Mutational analysis of a minibinder against a Shewanella cupin domain

The site examined here, on a cupin domain-containing protein from uncultured Shewanella sp., mixes strands with loops and nonpolar side chains with charged ones. A binder, here a 71-residue miniprotein, must cover such a surface while compensating any polar groups it removes from water. All structures and binding effects were computed rather than measured, and may be mistaken.

Target sequence: MNISISSLLLVFYFFFNSYAYAQSSEAKQQGIAVDVITQSDISWDGSPLPSYPTGQPEVTILKITIQPGVSLPIHEHPYINAGILTKGQLTVVREDNGKTLHLKAGDSITELVNIWHYGKNEGKTPAEIIVFYAGVKGKPVTILEKNQKHTSP

Starting binder: NRVEDFLDSLSPLEEQELMFYAAYKMAQQGLAAESEEDLEEYLEQMSDEEREQLLEEAKSNPDVYGVEDEQ

The two are predicted to dock like this:
């Protein structure tokens, strides 16, 4: 029945150190990580973002899937909007000057506001983008461009 | 006019869904859908029933703008 005090202290010392090391390692591997994906007061083409609108806010989040080879019609957004491409690739083109942004999965976009643009999927797989719109209740978040070629004889 | 009345009957999100889906259907036929007028002309070629059917297709496939599934 005679366990020496020195032997007991050595066993406790090893257990204590092993426990502390394991806890420290777990905390580092399971900690919280915050990555800034975007923070901007301009759209992707360098245009300044507008002020927030007046009226009752209405948040819209869309998941838009664009199949390979498909181009969206030319449109604009009257409100600040931003998104993250979650799958595939997407090309965004500002209509009047041809400025172009190429997105791949994981990329964000702070989109154009009140500026005509379109998106196209030049890849071979579907593109998926999740877009947030900071809109106003009862107002559309997307407006299609009138075809100028069809309005004149 | 008839197409304008149809579009005016839709919510803004329904109209966006329909117009983007119509752009896909036009692309499948080799047609370019660059503007609202292009899409409206495409819709004008349809009967009222065909437009309603297209809207229902667009709504039934909210995550897929016109992909023909290989079922």
């Amino acid at each position: 029945m005679n366990i020496s005090i020195s032997s007991l202290l050595l066993v406790f010392y090893f257990f204590f150190n092993s426990y502390a090391y394991a806890q420290s390692s777990e905390a580092k591997q399971q900690g919280i990580a915050v990555d800034v994906i975007t923070q901007s007061d301009i759209s992707w083409d360098g245009s300044p973002l507008p002020s927030y609108p007046t009226g009752q806010p209405e948040v819209t989040i869309l998941k838009i899937t664009i199949q390979p080879g498909v181009s969206l019609p030319i449109h604009e957004h009257p409100y600040i909007n931003a998104g993250i491409l979650t799958k595939g690739q997407l090309t965004v083109v500002r209509e009047d000057n041809g400025k172009t942004l190429h997105l791949k999965a994981g990329d964000s976009i702070t989109e154009l506001v009140n500026i005509w643009h379109y998106g196209k999927n030049e890849g071979k797989t579907p593109a998926e983008i999740i877009v947030f719109y900071a809109g106003v209740k009862g107002k559309p978040v997307t407006i299609l461009e009138k075809n100028q070629k069809h309005t004149s004889p | 006019n008839r197409v304008e009345d149809f579009l005016d009957s839709l919510s803004p999100l329904e109209e966006q869904e329909l117009m983007f889906y119509a752009a896909y259907k036009m692309a499948q036929q080799g047609l370019a859908a660059e503007s609202e007028e292009d899409l409206e002309e495409y819709l004008e070629q349809m009967s009222d029933e065909e437009r309603e059917q297209l809207l229902e297709e667009a709504k039934s496939n909210p995550d897929v703008y016109g992909v023909e599934d290989e079922q």

The starting design had no reliably modelled binding mode. Each mutant was made from, and compared with, the best design so far. Residues belong to the binder unless assigned to the target.

(1) The mutant carrying P12E, A33V, E37A and E40F was predicted to bind more loosely than the start. These positions lay in helix 2, the following loop and helix 3. Neither design docked convincingly, so contacts could not explain the decline, and the start was retained.

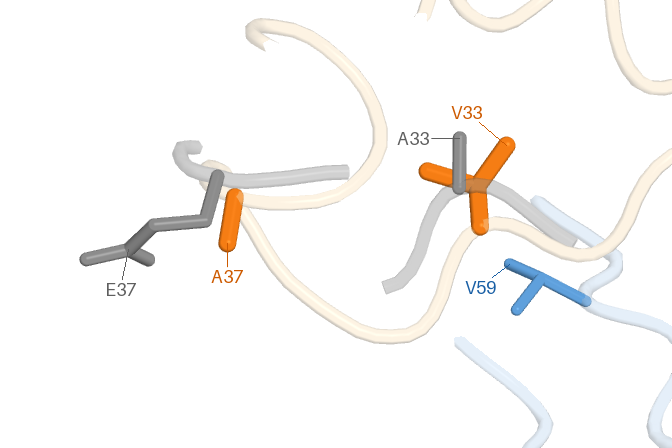
E37A and A33V near target V59, with the old binder overlaid on the new pose; old side chains are gray, new ones orange and target residues blue. These views use one predicted model apiece and draw its polar contacts as dashes; a bond that most other predictions lack is treated as absent in the text.

(2) Introducing S35T and V64A gave a large improvement in predicted binding. A credible complex emerged, in which loop residue T35 grazed target E145, K146 and N147, and the backbone of A64, in another loop, hydrogen-bonded to target Q67. Threonine added a methyl group while keeping the hydroxyl, and alanine removed bulk. Either might have helped its loop settle, and both were carried forward.

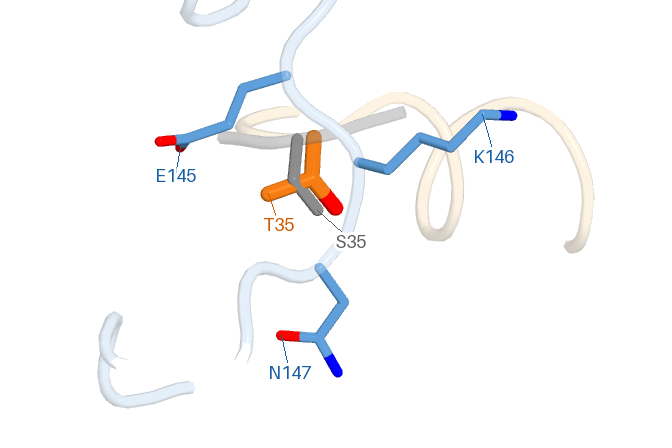
S35T beside target E145, K146 and N147.

(3) D69V increased the predicted affinity and was kept. In the binder's strand, aspartate had made no lasting target contact, whereas valine lightly touched target I61 and L62. So little contact hardly explained the gain; valine's preference for strands and the removal of a charge near nonpolar residues may have contributed.

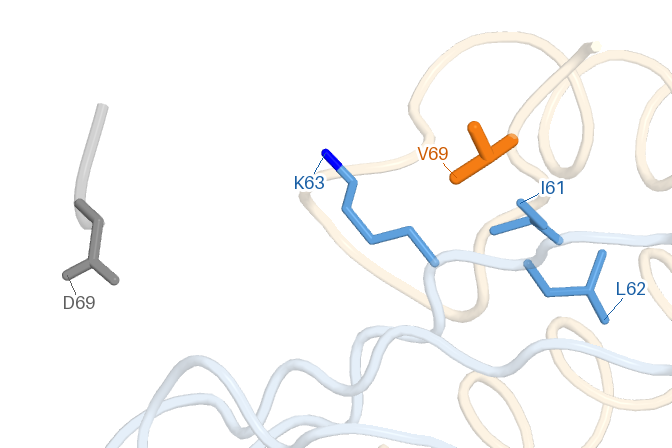
D69V near target I61, L62 and K63, with the old binder overlaid on the new pose.

(4) The A23N mutant had lower predicted affinity and was discarded. Alanine in helix 2 had rested against target P73. Asparagine kept that contact and added a hydrogen bond to the backbone of target S71, which perhaps failed to repay the cost of desolvating an amide and weakening the helix.

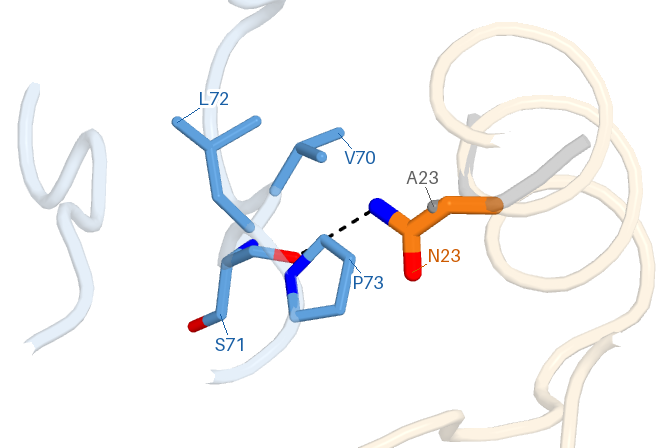
A23N with target V70, S71, L72 and P73.

(5) When E37D and E68S were introduced, predicted affinity held, and neither was adopted. In helix 3, position 37 exchanged a backbone hydrogen bond with target K146 for a bond to the backbone of target N147, and lay against both residues. In the strand, S68 formed a backbone hydrogen bond with target K63, which glutamate had only brushed. T35 shifted from target Q148 to target K146.

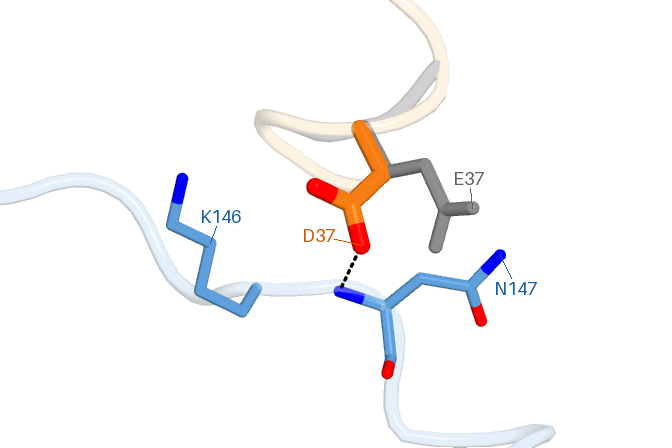
E37D beside target K146 and N147.

(6) Once P62T and G66V were introduced, the modelled interaction weakened, and both were dropped. Loop position 62 lost its faint contact with target T65, while position 66 kept its backbone hydrogen bond to that residue. Losing proline's rigidity or glycine's conformational freedom may have strained the approach to the strand, but the mutations were not tested separately.

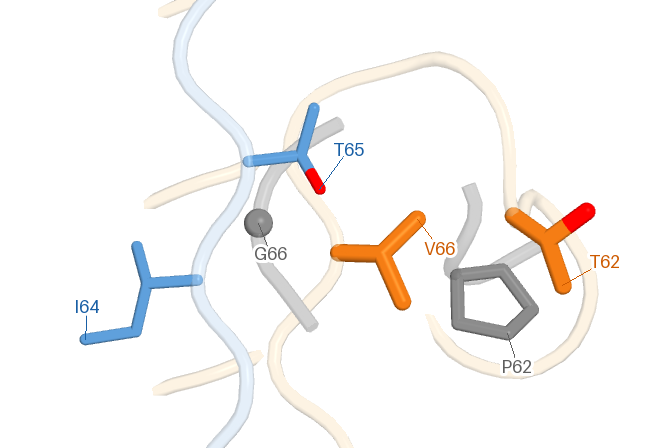
G66V and P62T near target I64 and T65.

(7) E37D alone was predicted to be indistinguishable from the best design so far and was not kept. The shorter acid again bonded to the backbone of target N147 in place of target K146, while T35 lost its packing with target N147. These changes appeared to offset each other.

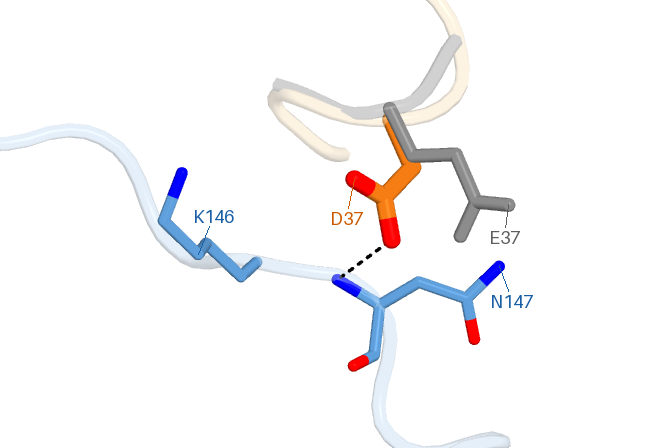
E37D with target K146 and N147.

(8) Introducing Q16R gave a large decline in predicted binding, and it was rejected. Glutamine in helix 2 had lain against target T142 and hydrogen-bonded to it; with arginine, no reliable complex was obtained. A longer, positively charged side chain was probably hard to accommodate there.

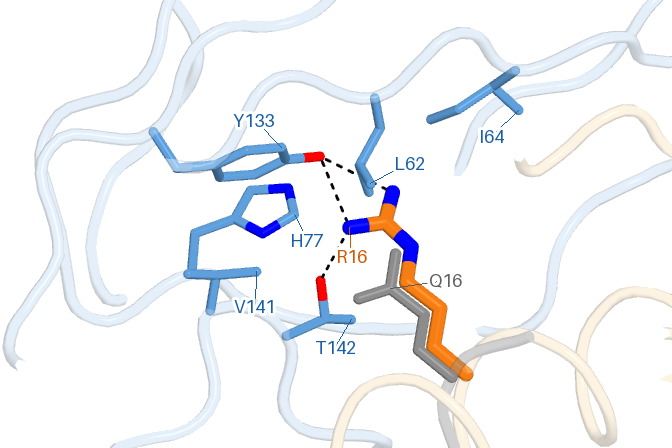
Q16R among target L62, I64, H77, Y133, V141 and T142.

(9) E34R, E36R, E68S and E70V together increased the predicted affinity and were all carried forward. Where glutamate had made no lasting contact, V70 lay against target I61, L62 and K63 and formed a backbone hydrogen bond with target I61. S68 paired with the backbone of target K63, and E37 gained a bond to the backbone of target N147. R34 and R36 preserved the backbone bonds to target I74 and E145, respectively, although R36 placed positive charge near target K146. Extended strand pairing was a plausible cause, but the mutant also shed considerable negative charge, and no single mutation could be credited.

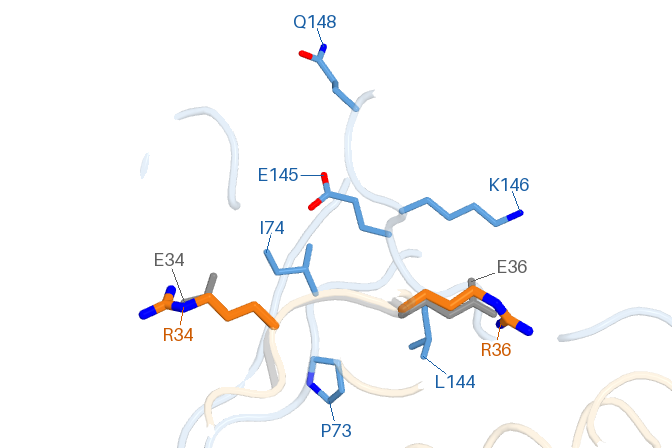
E36R and E34R near target P73, I74, L144, E145 and K146.

(10) The L13Y mutant had much lower predicted affinity and was discarded. Leucine in helix 2 had only skimmed target L62, whereas tyrosine contacted and hydrogen-bonded to target T60. The contacts did not explain the loss, though the larger ring may have fitted poorly.

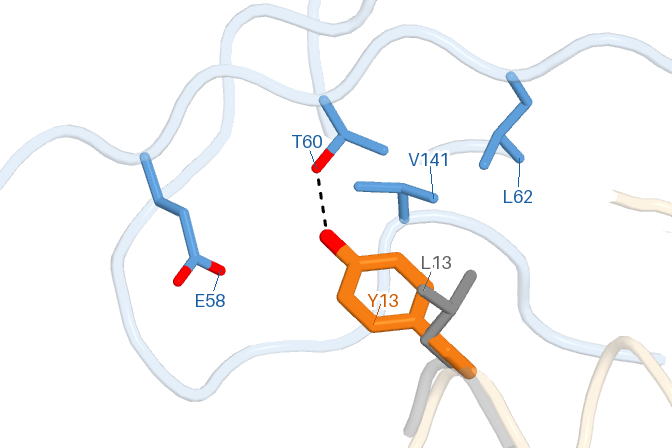
L13Y near target E58, T60, L62 and V141.

(11) When E37D was combined with S68E, predicted affinity held, and neither was retained. D37 reproduced the contacts of E37. The restored E68 kept the backbone bond to target K63 and added packing and a salt bridge with it. An exposed ion pair competes with water, which could explain the lack of benefit.

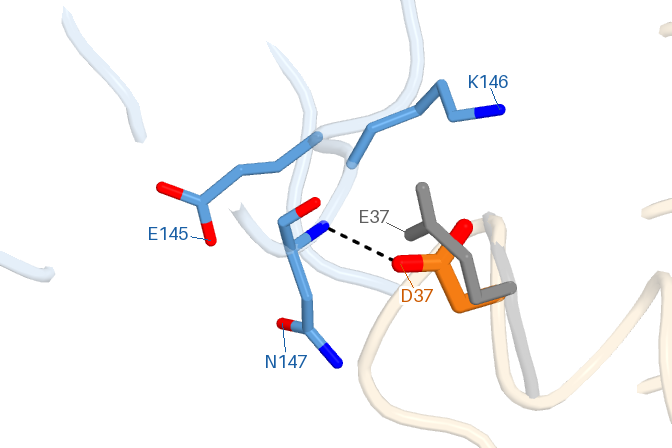
E37D beside target E145, K146 and N147.

(12) Once Y65F and V67M were introduced, the modelled interaction persisted essentially unaltered, and neither was adopted. In the loop, F65 still grazed target T65 but no longer target Q67. In the strand, M67 kept valine's contact with target L62 but lost target I64. Elsewhere, L13 reached target T60 and R36 no longer approached target K146. Both substitutions preserved nonpolar bulk, which may explain the tolerance.

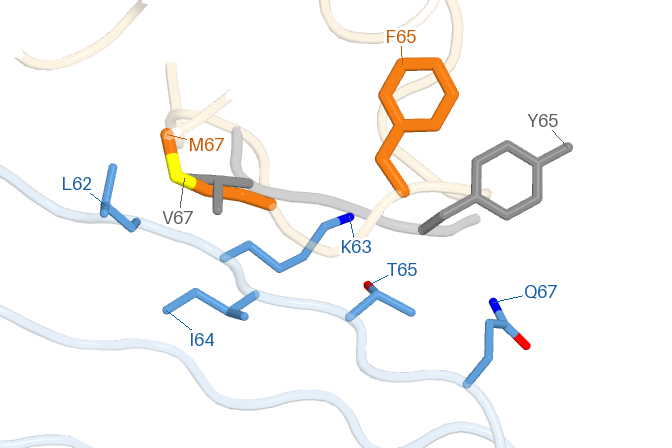
V67M and Y65F near target L62, K63, I64, T65 and Q67.

(13) The mutant carrying Q16L, A27S, E37D and Y65F was predicted to bind about as well as the best design so far, which was retained. L16 stayed against target T142 without glutamine's hydrogen bond, and S27, in helix 2, brushed target G69 as well as target V70. D37 added a hydrogen bond to target N147, and F65 settled against target T65, I66, Q67 and V70. The bond at position 16 thus seemed dispensable, unless these gains masked its loss.

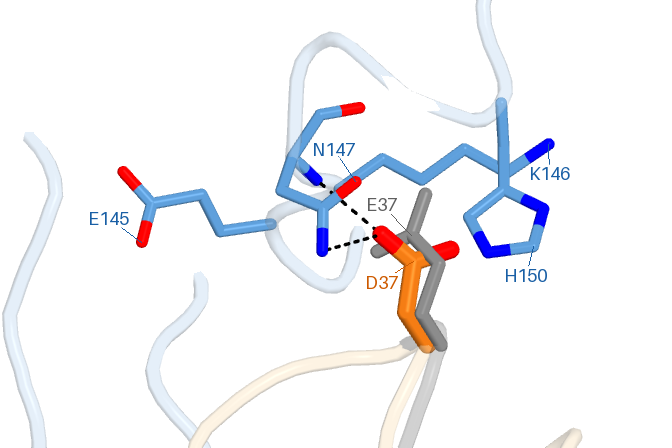
E37D near target E145, K146, N147 and H150.

(14) Introducing A33E gave a large decline in predicted binding, and it was rejected. Alanine in this loop had lightly touched target L72 and P73, whereas glutamate made no lasting contact. T35 and E37 also lost interactions with target N147, suggesting that a larger, charged residue beside the nonpolar patch had displaced the loop.

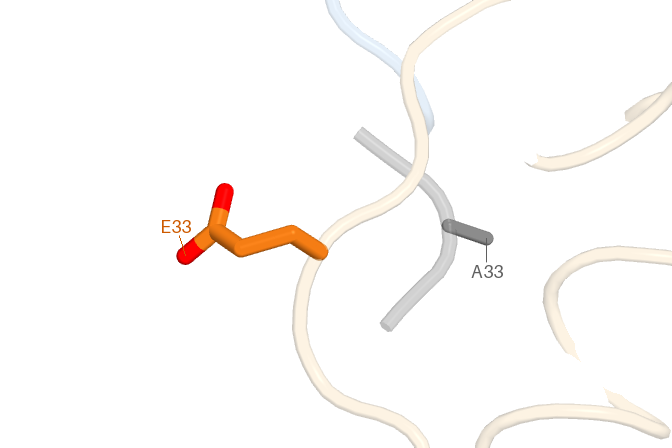
A33E, with no target residue close enough to be drawn.

(15) A27V, V67N, V69A and V70A together greatly decreased the predicted affinity and were dropped. V27 made fuller contact with target V70, but positions 67, 69 and 70 all disengaged from the target's I61–I64 stretch, and G66 lost its backbone bond to target T65. Replacing the valines with poorer strand formers probably undid the pairing, although none could be blamed individually.

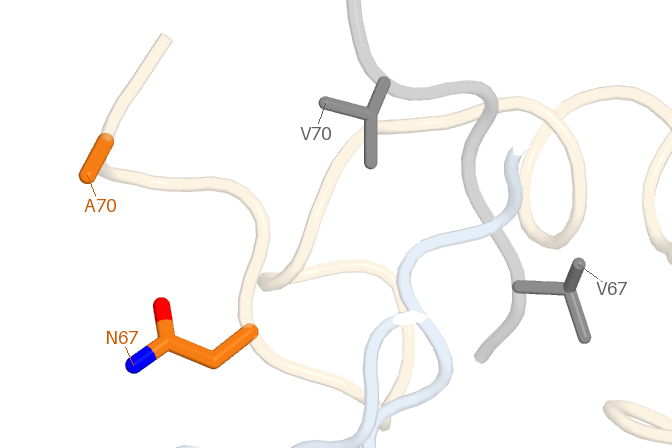
V70A and V67N, with the old binder overlaid on the new pose and no target residue close enough to be drawn.

(16) The mutant combining A33M and V70A had much lower predicted affinity and was discarded. M33 pressed against target P73, but A23 and L39 lost their contacts with it, suggesting crowding, although F20 gained target I64. A70 lost the backbone bond to target I61 and most of valine's packing. Either mutation could have been responsible.

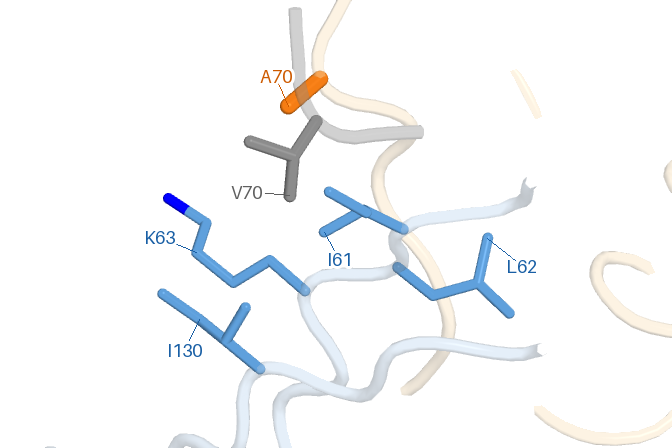
V70A near target I61, L62, K63 and I130.

Mutant 9, carrying E34R, S35T, E36R, V64A, E68S, D69V and E70V, was the best design overall. It had a confidently modelled interface and was predicted to bind far better than the start.

Final binder: NRVEDFLDSLSPLEEQELMFYAAYKMAQQGLAARTREDLEEYLEQMSDEEREQLLEEAKSNPDAYGVSVVQ

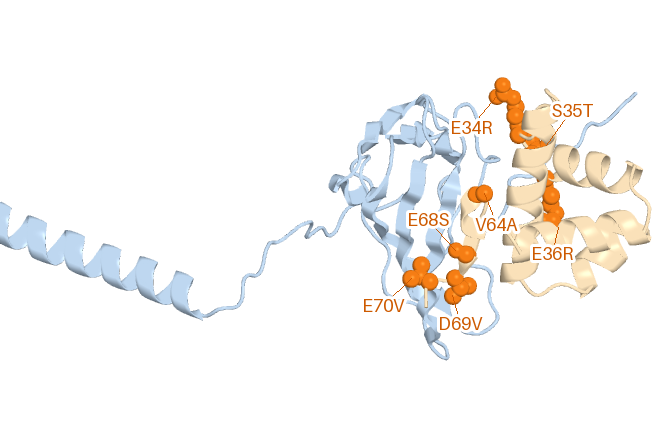
The final complex, with the target pale blue, the binder pale orange and side chains that differ from the start as orange spheres.

The predictions favored a binder that paired with the target's I61–T65 strand through the backbones of G66, S68 and V70. This segment did best with valine at 69 and nonpolar side chains at 67 and 70, while 68 accepted serine or glutamate. Beside it, D63 formed a salt bridge with target K63, and A64 and Y24 met target Q67. Target L72 and P73 formed a nonpolar patch engaged by F20, A23 and L39, where alanine was preferred at 23 and nearby 33. Along target P140–N147, P12 and M19 supplied nonpolar packing, position 16 suited an uncharged residue, and T35, R36 and either acid at 37 supplied hydrogen bonds, with the backbone of R34 holding target I74.

The predictions argued against arginine at 16, tyrosine at 13, asparagine at 23 and glutamate at 33, and less conclusively against other large residues at 33, trimming the valines at 67, 69 and 70, or replacing P62 and G66. An extra hydrogen bond or salt bridge did not by itself ensure tighter predicted binding.